A helix-borne glutamate, set among aspartates and exposed hydrophobic side chains, marked the binding site on the acyl carrier protein of Candidatus Firestonebacteria. The binder was an antibody Fv, numbered here sequentially along each chain. All structures and effects on binding were computed, not measured.

Target: MMIDDLKTVISQTVDMKGKVIKPEIRFVEDLGADYLDMVEVEMAVEDKFNIEILSDKNIVNIKTVADLIKIIKEKKDIQEALV

Starting antibody: VH: EVQLVQSGAEVKKPGESLKISCKGSGYTSTNTFIGWVRQMPGKGLEWMGVINPDASVARYSPSFQGQVTISADKSISTAYLQWSSLKASDTAMYYCARGAAGTLFIPSIYDMDVWGKGTTVTVSS VL: QSVLTQPPSASGTPGQRVTISCSGSSSIDRSNLFYWYQQLPGTAPKLFIYRNNIRASGVPDRFSGSKSGTSASLAISGLRSEDEADYYCAARDKRLRALVFGTGTKVTVL

Predicted structure:
């Protein structure tokens, strides 16, 4: 479920370079993503999952798809706890 | 109200330099993205590039890479488009545009829902 | 180079439905996110549709966008004289890291 939604979001924002989306995929090293690509991915994830990532002042070290999965789960858990 | 105010019309000769501006107001400058679009007389729209003034990072269409410079001064909420040596083929209308903030999220660096009125640049000998 | 091809013109009488196609080359088909812009004569473009089918604020609900594979379509139902304008689709080319505008369609209200 979440990985399928992430495959969609990432494929809409970054050139996949013929690779299959897996948790270990690295945005910079495997996909060649630059700074603006990562901003775009984060914006698309926020929109798809209805969460806030970019508003955090902490440096979010998102290097892999697994890192995205982790932060989405954490943000969703916080939202559910507040309801 | 979000607004983009562009500098006035320019008449230039080939070989001259030029820097035109796009000043924003009515929004916070955080994660603001300013795009530039060319429209040659009687022709369609051409995306030139985008800048994030906060990070001073610009991205260019391949057709414009090395042909223009996109820059910004965050302190005065202004983006710039600059030529070091104008050509007659640079004669066009130049628009700046940005995405308006959504309710909770910024939708895309390529969204352009607030537009300046444009700057006419005429390059003739 | 990436191209989004649109018919050069489309026309209808008031009240009719007009559709505008937007067809991408193979390098565009990875984008999946289409925009539509309206440009009235002598004015800056105005965003009408983003993310394939979401209307921008203030755009009448008679405008709708859709996507099928690598192609997009803008439909204007209940055509009105104020809809006479140029219409441009746009999509990103992820490989080139650029936005690409379509060739443009002039809509005439007869």
């Amino acid at each position: 479920m979440m990985i399928d939604d992430l495959k969609t979001v990432i494929s809409q924002t970054v050139d996949m370079k013929g690779k299959v989306i897996k948790p270990e995929i690295r945005f910079v090293e495997d996909l060649g993503a630059d700074y603006l690509d990562m901003v775009e991915v984060e914006m698309a994830v926020e929109d798809k999952f209805n969460i806030e990532i970019l508003s955090d002042k902490n440096i979010v070290n998102i290097k892999t798809v697994a890192d995205l999965i982790k932060i989405i789960k954490e943000k969703k858990d916080i939202q559910e706890a507040l309801v | 109200e979000v607004q983009l105010v562009q500098s006035g019309a320019e008449v230039k000769k080939p070989g001259e330099s030029l820097k035109i501006s796009c000043k924003g107001s009515g929004y916070t400058s955080t994660n603001t993205f300013i795009g530039w679009v060319r429209q040659m007389p009687g022709k369609g729209l051409e995306w030139m590039g985008v800048i994030n003034p906060d990070a001073s990072v610009a991205r260019y269409s391949p057709s414009f890479q090395g042909q223009v410079t996109i820059s910004a001064d965050k302190s005065i909420s202004t983006a710039y488009l600059q030529w070091s040596s104008l050509k007659a083929s640079d004669t066009a209308m130049y628009y700046c545009a940005r995405g308006a903030a959504g309710t909770l999220f910024i939708p895309s660096i390529y969204d352009m829902d607030v537009w300046g009125k444009g700057t006419t640049v005429t390059v003739s000998s | 180079q990436s191209v989004l091809t649109q018919p050069p013109s489309a026309s209808g009488t008031p009240g009719q439905r007009v559709t505008i196609s937007c067809s991408g080359s193979s390098s565009i088909d990875r984008s999946n996110l289409f925009y539509w812009y309206q440009q009235l004569p002598g004015t800056a473009p105005k965003l009408f549709i983003y993310r394939n089918n979401i209307r921008a604020s203030g755009v009448p609900d008679r405008f709708s966008g859709s996507k099928s594979g690598t192609s997009a379509s803008l439909a204007i139902s209940g055509l009105r004289s104020e809809d006479e304008a140029d219409y441009y689709c746009a999509a990103r080319d992820k490989r080139l890291r650029a936005l690409v505008f379509g060739t443009g369609t002039k809509v005439t209200v007869l």

Each variant was built from and compared with the reference, the best design up to that point.

## Variant 1: heavy 106 and 110

Engineered into heavy CDR-H3, I to V at position 106 and Y to I at position 110 loosened predicted binding. I106 had grazed target M43, and Y110 had rested against target E40. The variant could not be placed reliably, and neither replacement could be blamed alone.

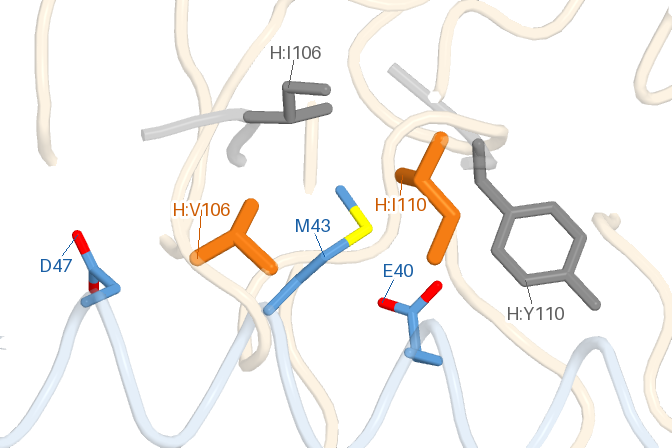
Heavy I to V at 106 and Y to I at 110 on the earlier pose, with old side chains gray, new ones orange, and target E40, M43 and D47 blue. Here and below, any dashes link polar atoms that lie close in one sampled model; the discussion ignores those that don't recur across predictions.

## Variant 2: heavy 57 and light 92

With V to Y at heavy position 57 and R to Y at light position 92, modelled recognition deteriorated. V57 had lain against target Y35 and L36, while R92 had hydrogen-bonded to the target's T13 backbone and formed a salt bridge with E40. No dependable pose emerged, but tyrosine could not have supplied that charge.

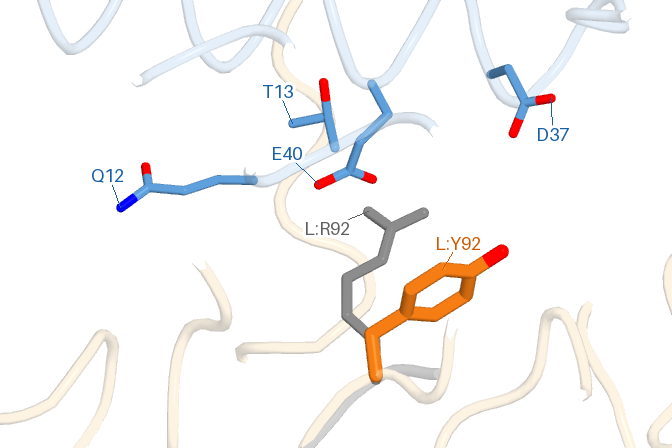
Light R to Y at 92 on the earlier pose, near target T13, D37 and E40.

## Variant 3: heavy 105 and 108

When F to L at position 105 and S to G at position 108 entered the heavy chain, predicted binding stayed about the same. Position 105 remained peripheral, and glycine gave up serine's hydrogen bond to target E40. New contacts, heavy N31 with target L54 and light R92 with target D37, may have compensated. Neither replacement was kept.

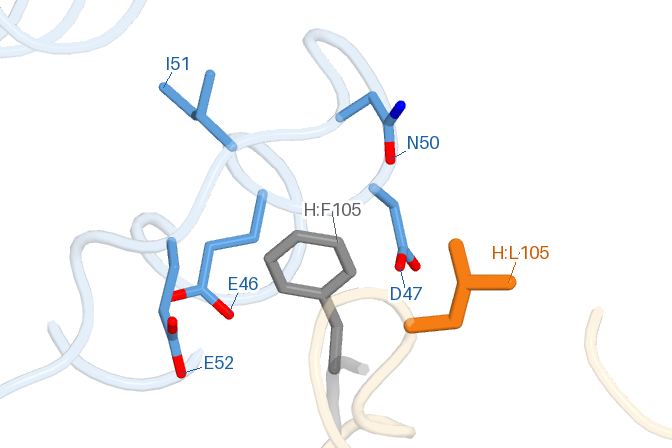
Heavy F to L at 105, near target E46 and D47.

## Variant 4: light 51

Put simply, R to Y at light position 51 made the antibody stick less tightly in the prediction. This CDR-L2 arginine had formed a salt bridge with target D47. The new pose was uncertain, but losing a positive charge opposite an acid was a plausible cause.

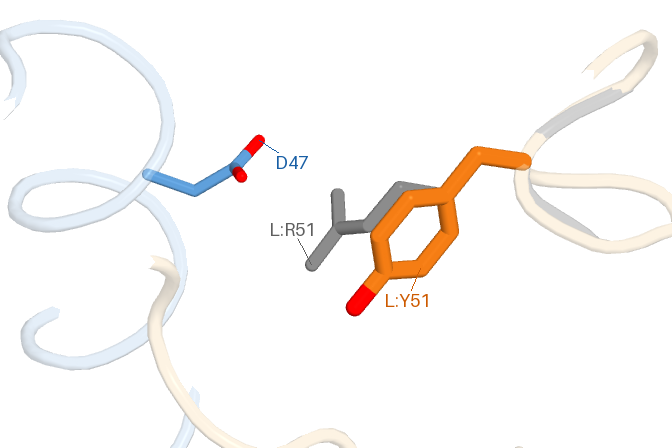
Light R to Y at 51 on the earlier pose, near target D47.

## Variant 5: heavy 59 and 108

R to H at heavy position 59 and S to Q at heavy position 108 likely made a looser binder, as modelled. R59 had bridged target D34 and D37 and leaned on L36, while S108 had hydrogen-bonded to target E40. The new contacts were unresolved, though a short, mostly neutral histidine would struggle to hold two carboxylates.

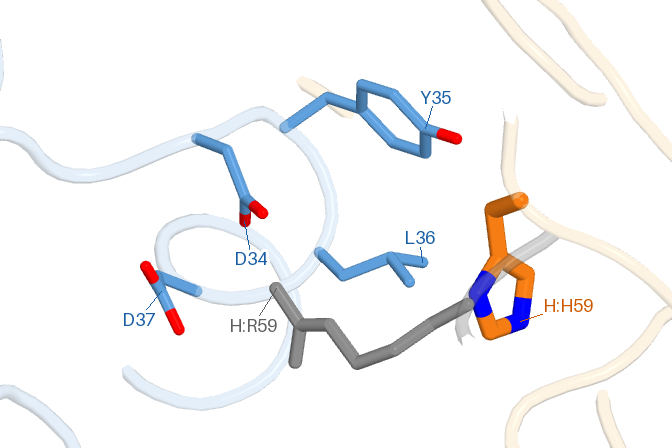
Heavy R to H at 59, near target D34, L36 and D37.

## Variant 6: heavy 33 and light 97

Built into the reference, F to L at heavy position 33 and R to H at light position 97 loosened computed binding. F33 had covered target V39 and M43. R97 had paired with target D34 and D37 and hydrogen-bonded to the G32 backbone. With no trustworthy pose, reduced hydrophobic cover and lost charge both remained possible causes.

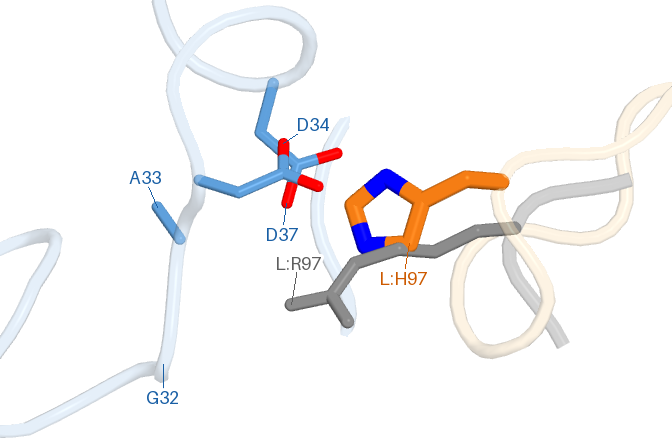
Light R to H at 97 on the earlier pose, near target G32, D34 and D37.

## Variant 7: heavy 108 and light 94

After S to I at heavy position 108 and K to N at light position 94, predicted recognition deteriorated. K94 had stretched along target T13, V14 and D15 and hydrogen-bonded to the S11 backbone. Asparagine lacked that reach, and isoleucine lacked serine's hydroxyl for target E40. Either could have mattered, but the pose was too uncertain to tell.

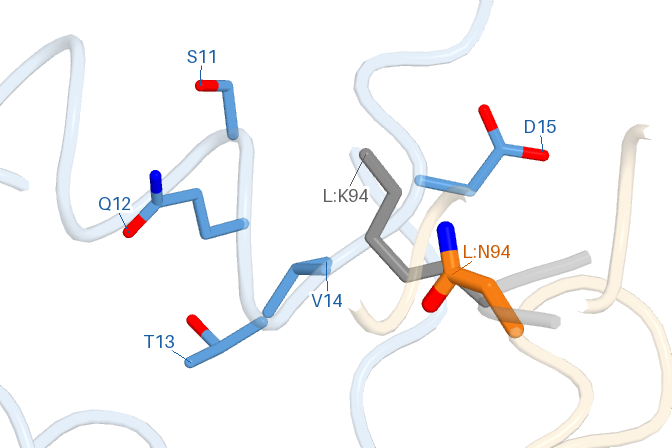
Light K to N at 94, beside target S11 through D15.

## Variant 8: heavy 105 and 106

When F to Y at heavy position 105 and I to R at heavy position 106 were introduced, predicted binding improved. Both old residues had only brushed the target. Y105 made no lasting contact, but R106 settled against target E46 and D47, and heavy N31 reached target L54. A long cation beside two acids was the likelier contributor, though it was not tested alone. This variant became the reference.

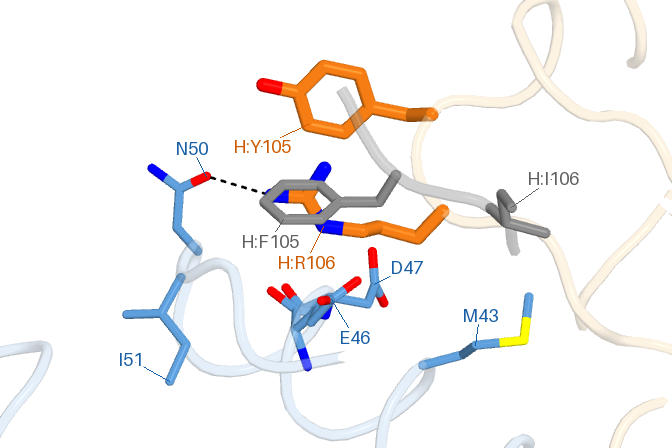
Heavy F to Y at 105 and I to R at 106, with the old binder on the new pose, near target M43, E46 and D47.

## Variant 9: heavy 109

I to D at heavy position 109 made the modelled antibody stick far less tightly. I109 had nestled against target L36 and E40, with its backbone hydrogen-bonded to E40. No reliable pose remained. Aspartate probably both removed hydrophobic packing and repelled the glutamate.

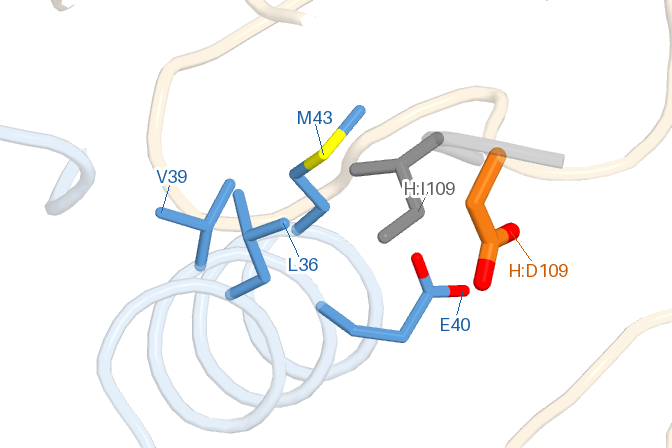
Heavy I to D at 109 on the earlier pose, near target L36 and E40.

## Variant 10: heavy 108 and light 97

S to H at heavy position 108 and R to N at light position 97 were predicted to make a far looser binder. The reference had used S108 to bond with target E40, and R97 to pair with target D34 and D37. The variant found no convincing placement, perhaps through crowding at 108, lost charge at 97, or both.

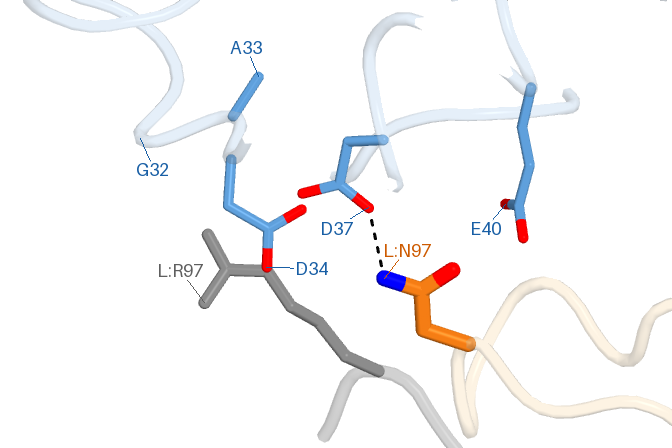
Light R to N at 97, near target G32, D34 and D37.

## Variant 11: light 51

Engineered into the reference, R to K at light position 51 preserved predicted binding. Lysine kept the salt bridge with target D47, and heavy R106 gained one to the same residue. Set beside the tyrosine result, this suggested that charge mattered more here than exact shape. The reference kept its arginine.

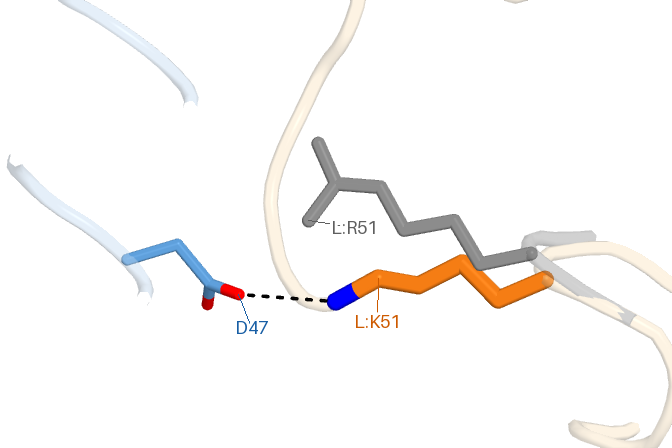
Light R to K at 51, near target D47.

## Variant 12: heavy 33 and 110

With F to L at heavy position 33 and Y to E at heavy position 110, computed recognition deteriorated sharply. The two rings had contacted target V39, M43 and E40, and their successors could not be located with confidence. Glutamate near target E40 suggested repulsion, although leucine at 33 had now appeared in two weaker variants.

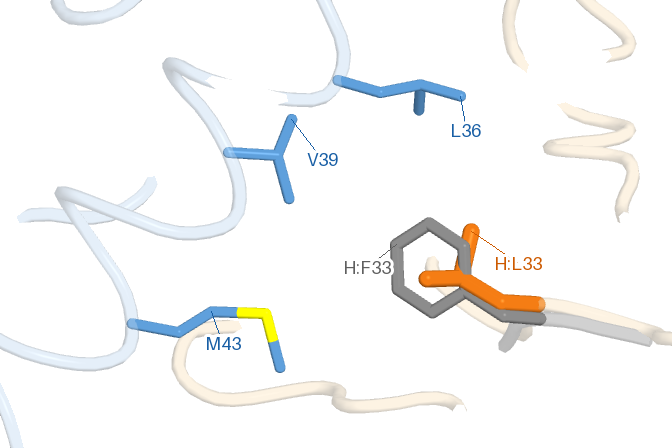
Heavy F to L at 33 on the earlier pose, near target V39 and M43.

## Variant 13: light 95

When R to Q was introduced at light position 95, predicted binding weakened. Arginine had only skimmed target D15, and glutamine held no steady contact. Elsewhere, heavy N31 lost target L54, heavy F33 lost target M43, and light S31 lost a hydrogen bond to target S11. The local contacts did not explain these wider losses.

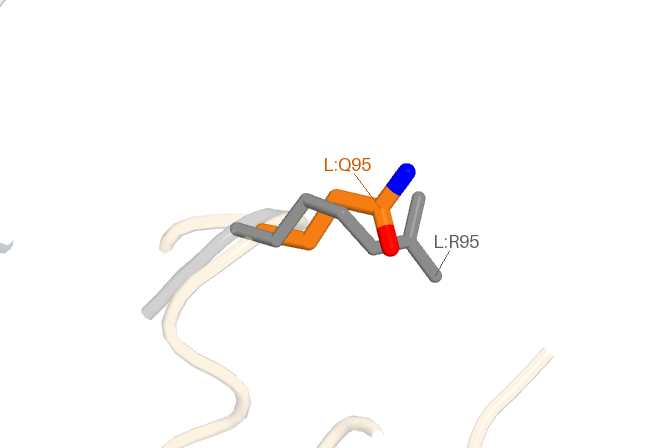
Light R to Q at 95, with the old binder on the new pose and no target residue close enough to draw.

## Variant 14: heavy 109 and light 97

Together, I to M at heavy position 109 and R to S at light position 97 made the modelled antibody stick less tightly. Methionine retained isoleucine's contacts. Serine surrendered the bonds to target G32, D34 and D37, and light R92 lost its bridge to target E40. This implicated position 97 without isolating it.

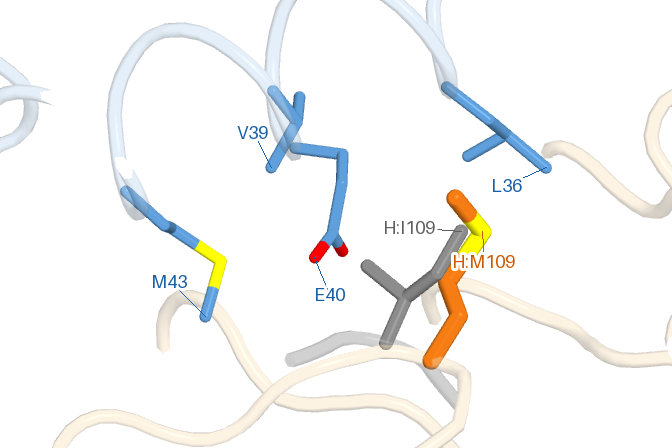
Heavy I to M at 109, near target L36 and E40.

## Variant 15: heavy 31

N to R at heavy position 31 likely made a tighter binder, according to the prediction. This CDR-H1 arginine kept the packing against target L54 and added a salt bridge with E46. That apparently outweighed heavy D54 approaching the like-charged target D56, and light S31 losing its bond to target S11. The replacement was carried forward.

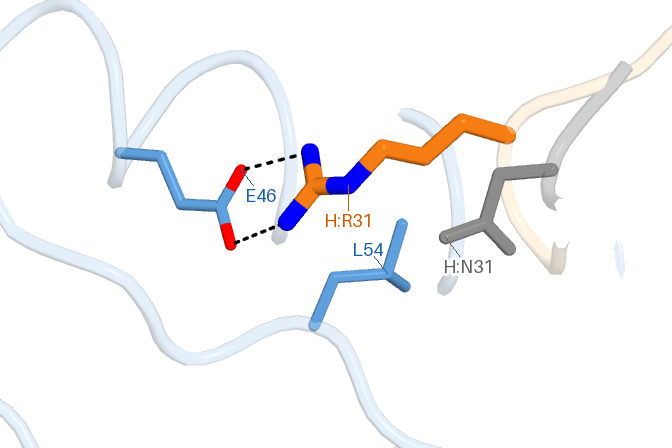
Heavy N to R at 31, near target E46 and L54.

## Variant 16: heavy 106 and light 97

Built into the reference, R to N at heavy position 106 and R to K at light position 97 tightened predicted binding. N106 stayed against target D47, trading a salt bridge for a backbone hydrogen bond. K97 kept the bond to target G32 and bridged both D34 and D37, whereas R97 had by then bridged only D37. Heavy T30, light S31 and light L33 gained contacts with target V39, S11 and Q12, respectively. Both replacements were kept, their separate contributions unknown.

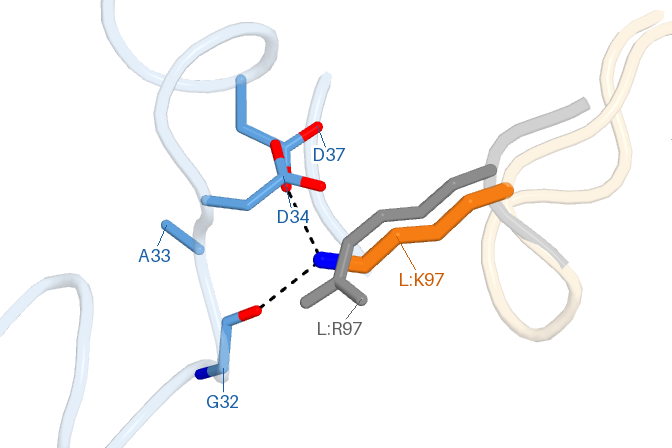
Light R to K at 97, near target G32, D34 and D37.

## The resulting design

Variant 16 was the best overall, predicted to bind far better than the start. It carried heavy R31, Y105 and N106, and light K97.

Final antibody: VH: EVQLVQSGAEVKKPGESLKISCKGSGYTSTRTFIGWVRQMPGKGLEWMGVINPDASVARYSPSFQGQVTISADKSISTAYLQWSSLKASDTAMYYCARGAAGTLYNPSIYDMDVWGKGTTVTVSS VL: QSVLTQPPSASGTPGQRVTISCSGSSSIDRSNLFYWYQQLPGTAPKLFIYRNNIRASGVPDRFSGSKSGTSASLAISGLRSEDEADYYCAARDKRLKALVFGTGTKVTVL

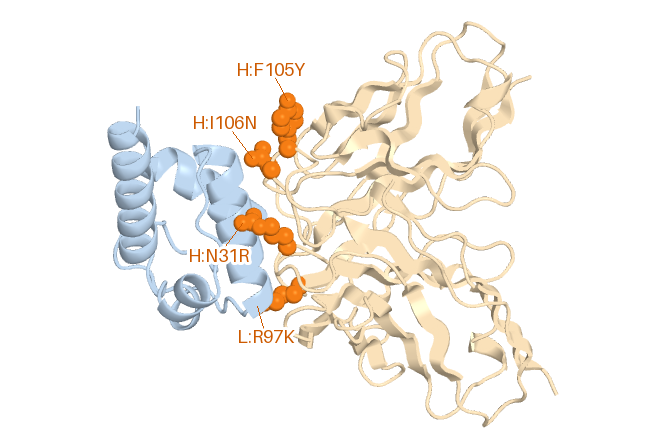
The final complex, with the target pale blue, the binder pale orange, and side chains that differ from the start as orange spheres.

The predictions favored positive side chains facing the target's acids: heavy R31 at E46, heavy R59 and light K97 at D34 and D37, and light R92 at E40. Light 51 accepted arginine or lysine, although its arginine ended up bonded to target Q12 instead of D47. Light 95 preferred arginine to glutamine, and the long light K94 lay along the target's T13 to D15 stretch. Charge was not needed everywhere, since asparagine served at heavy 106.

They also favored hydrophobic heavy F33, V57 and I109 over target Y35, L36, V39 and M43, and a small residue at heavy 108. Many of these preferences rested on paired replacements and remained tentative. Above all, the predictions argued against neutralizing the cations facing target D34 and D37, or placing an acid beside target E40.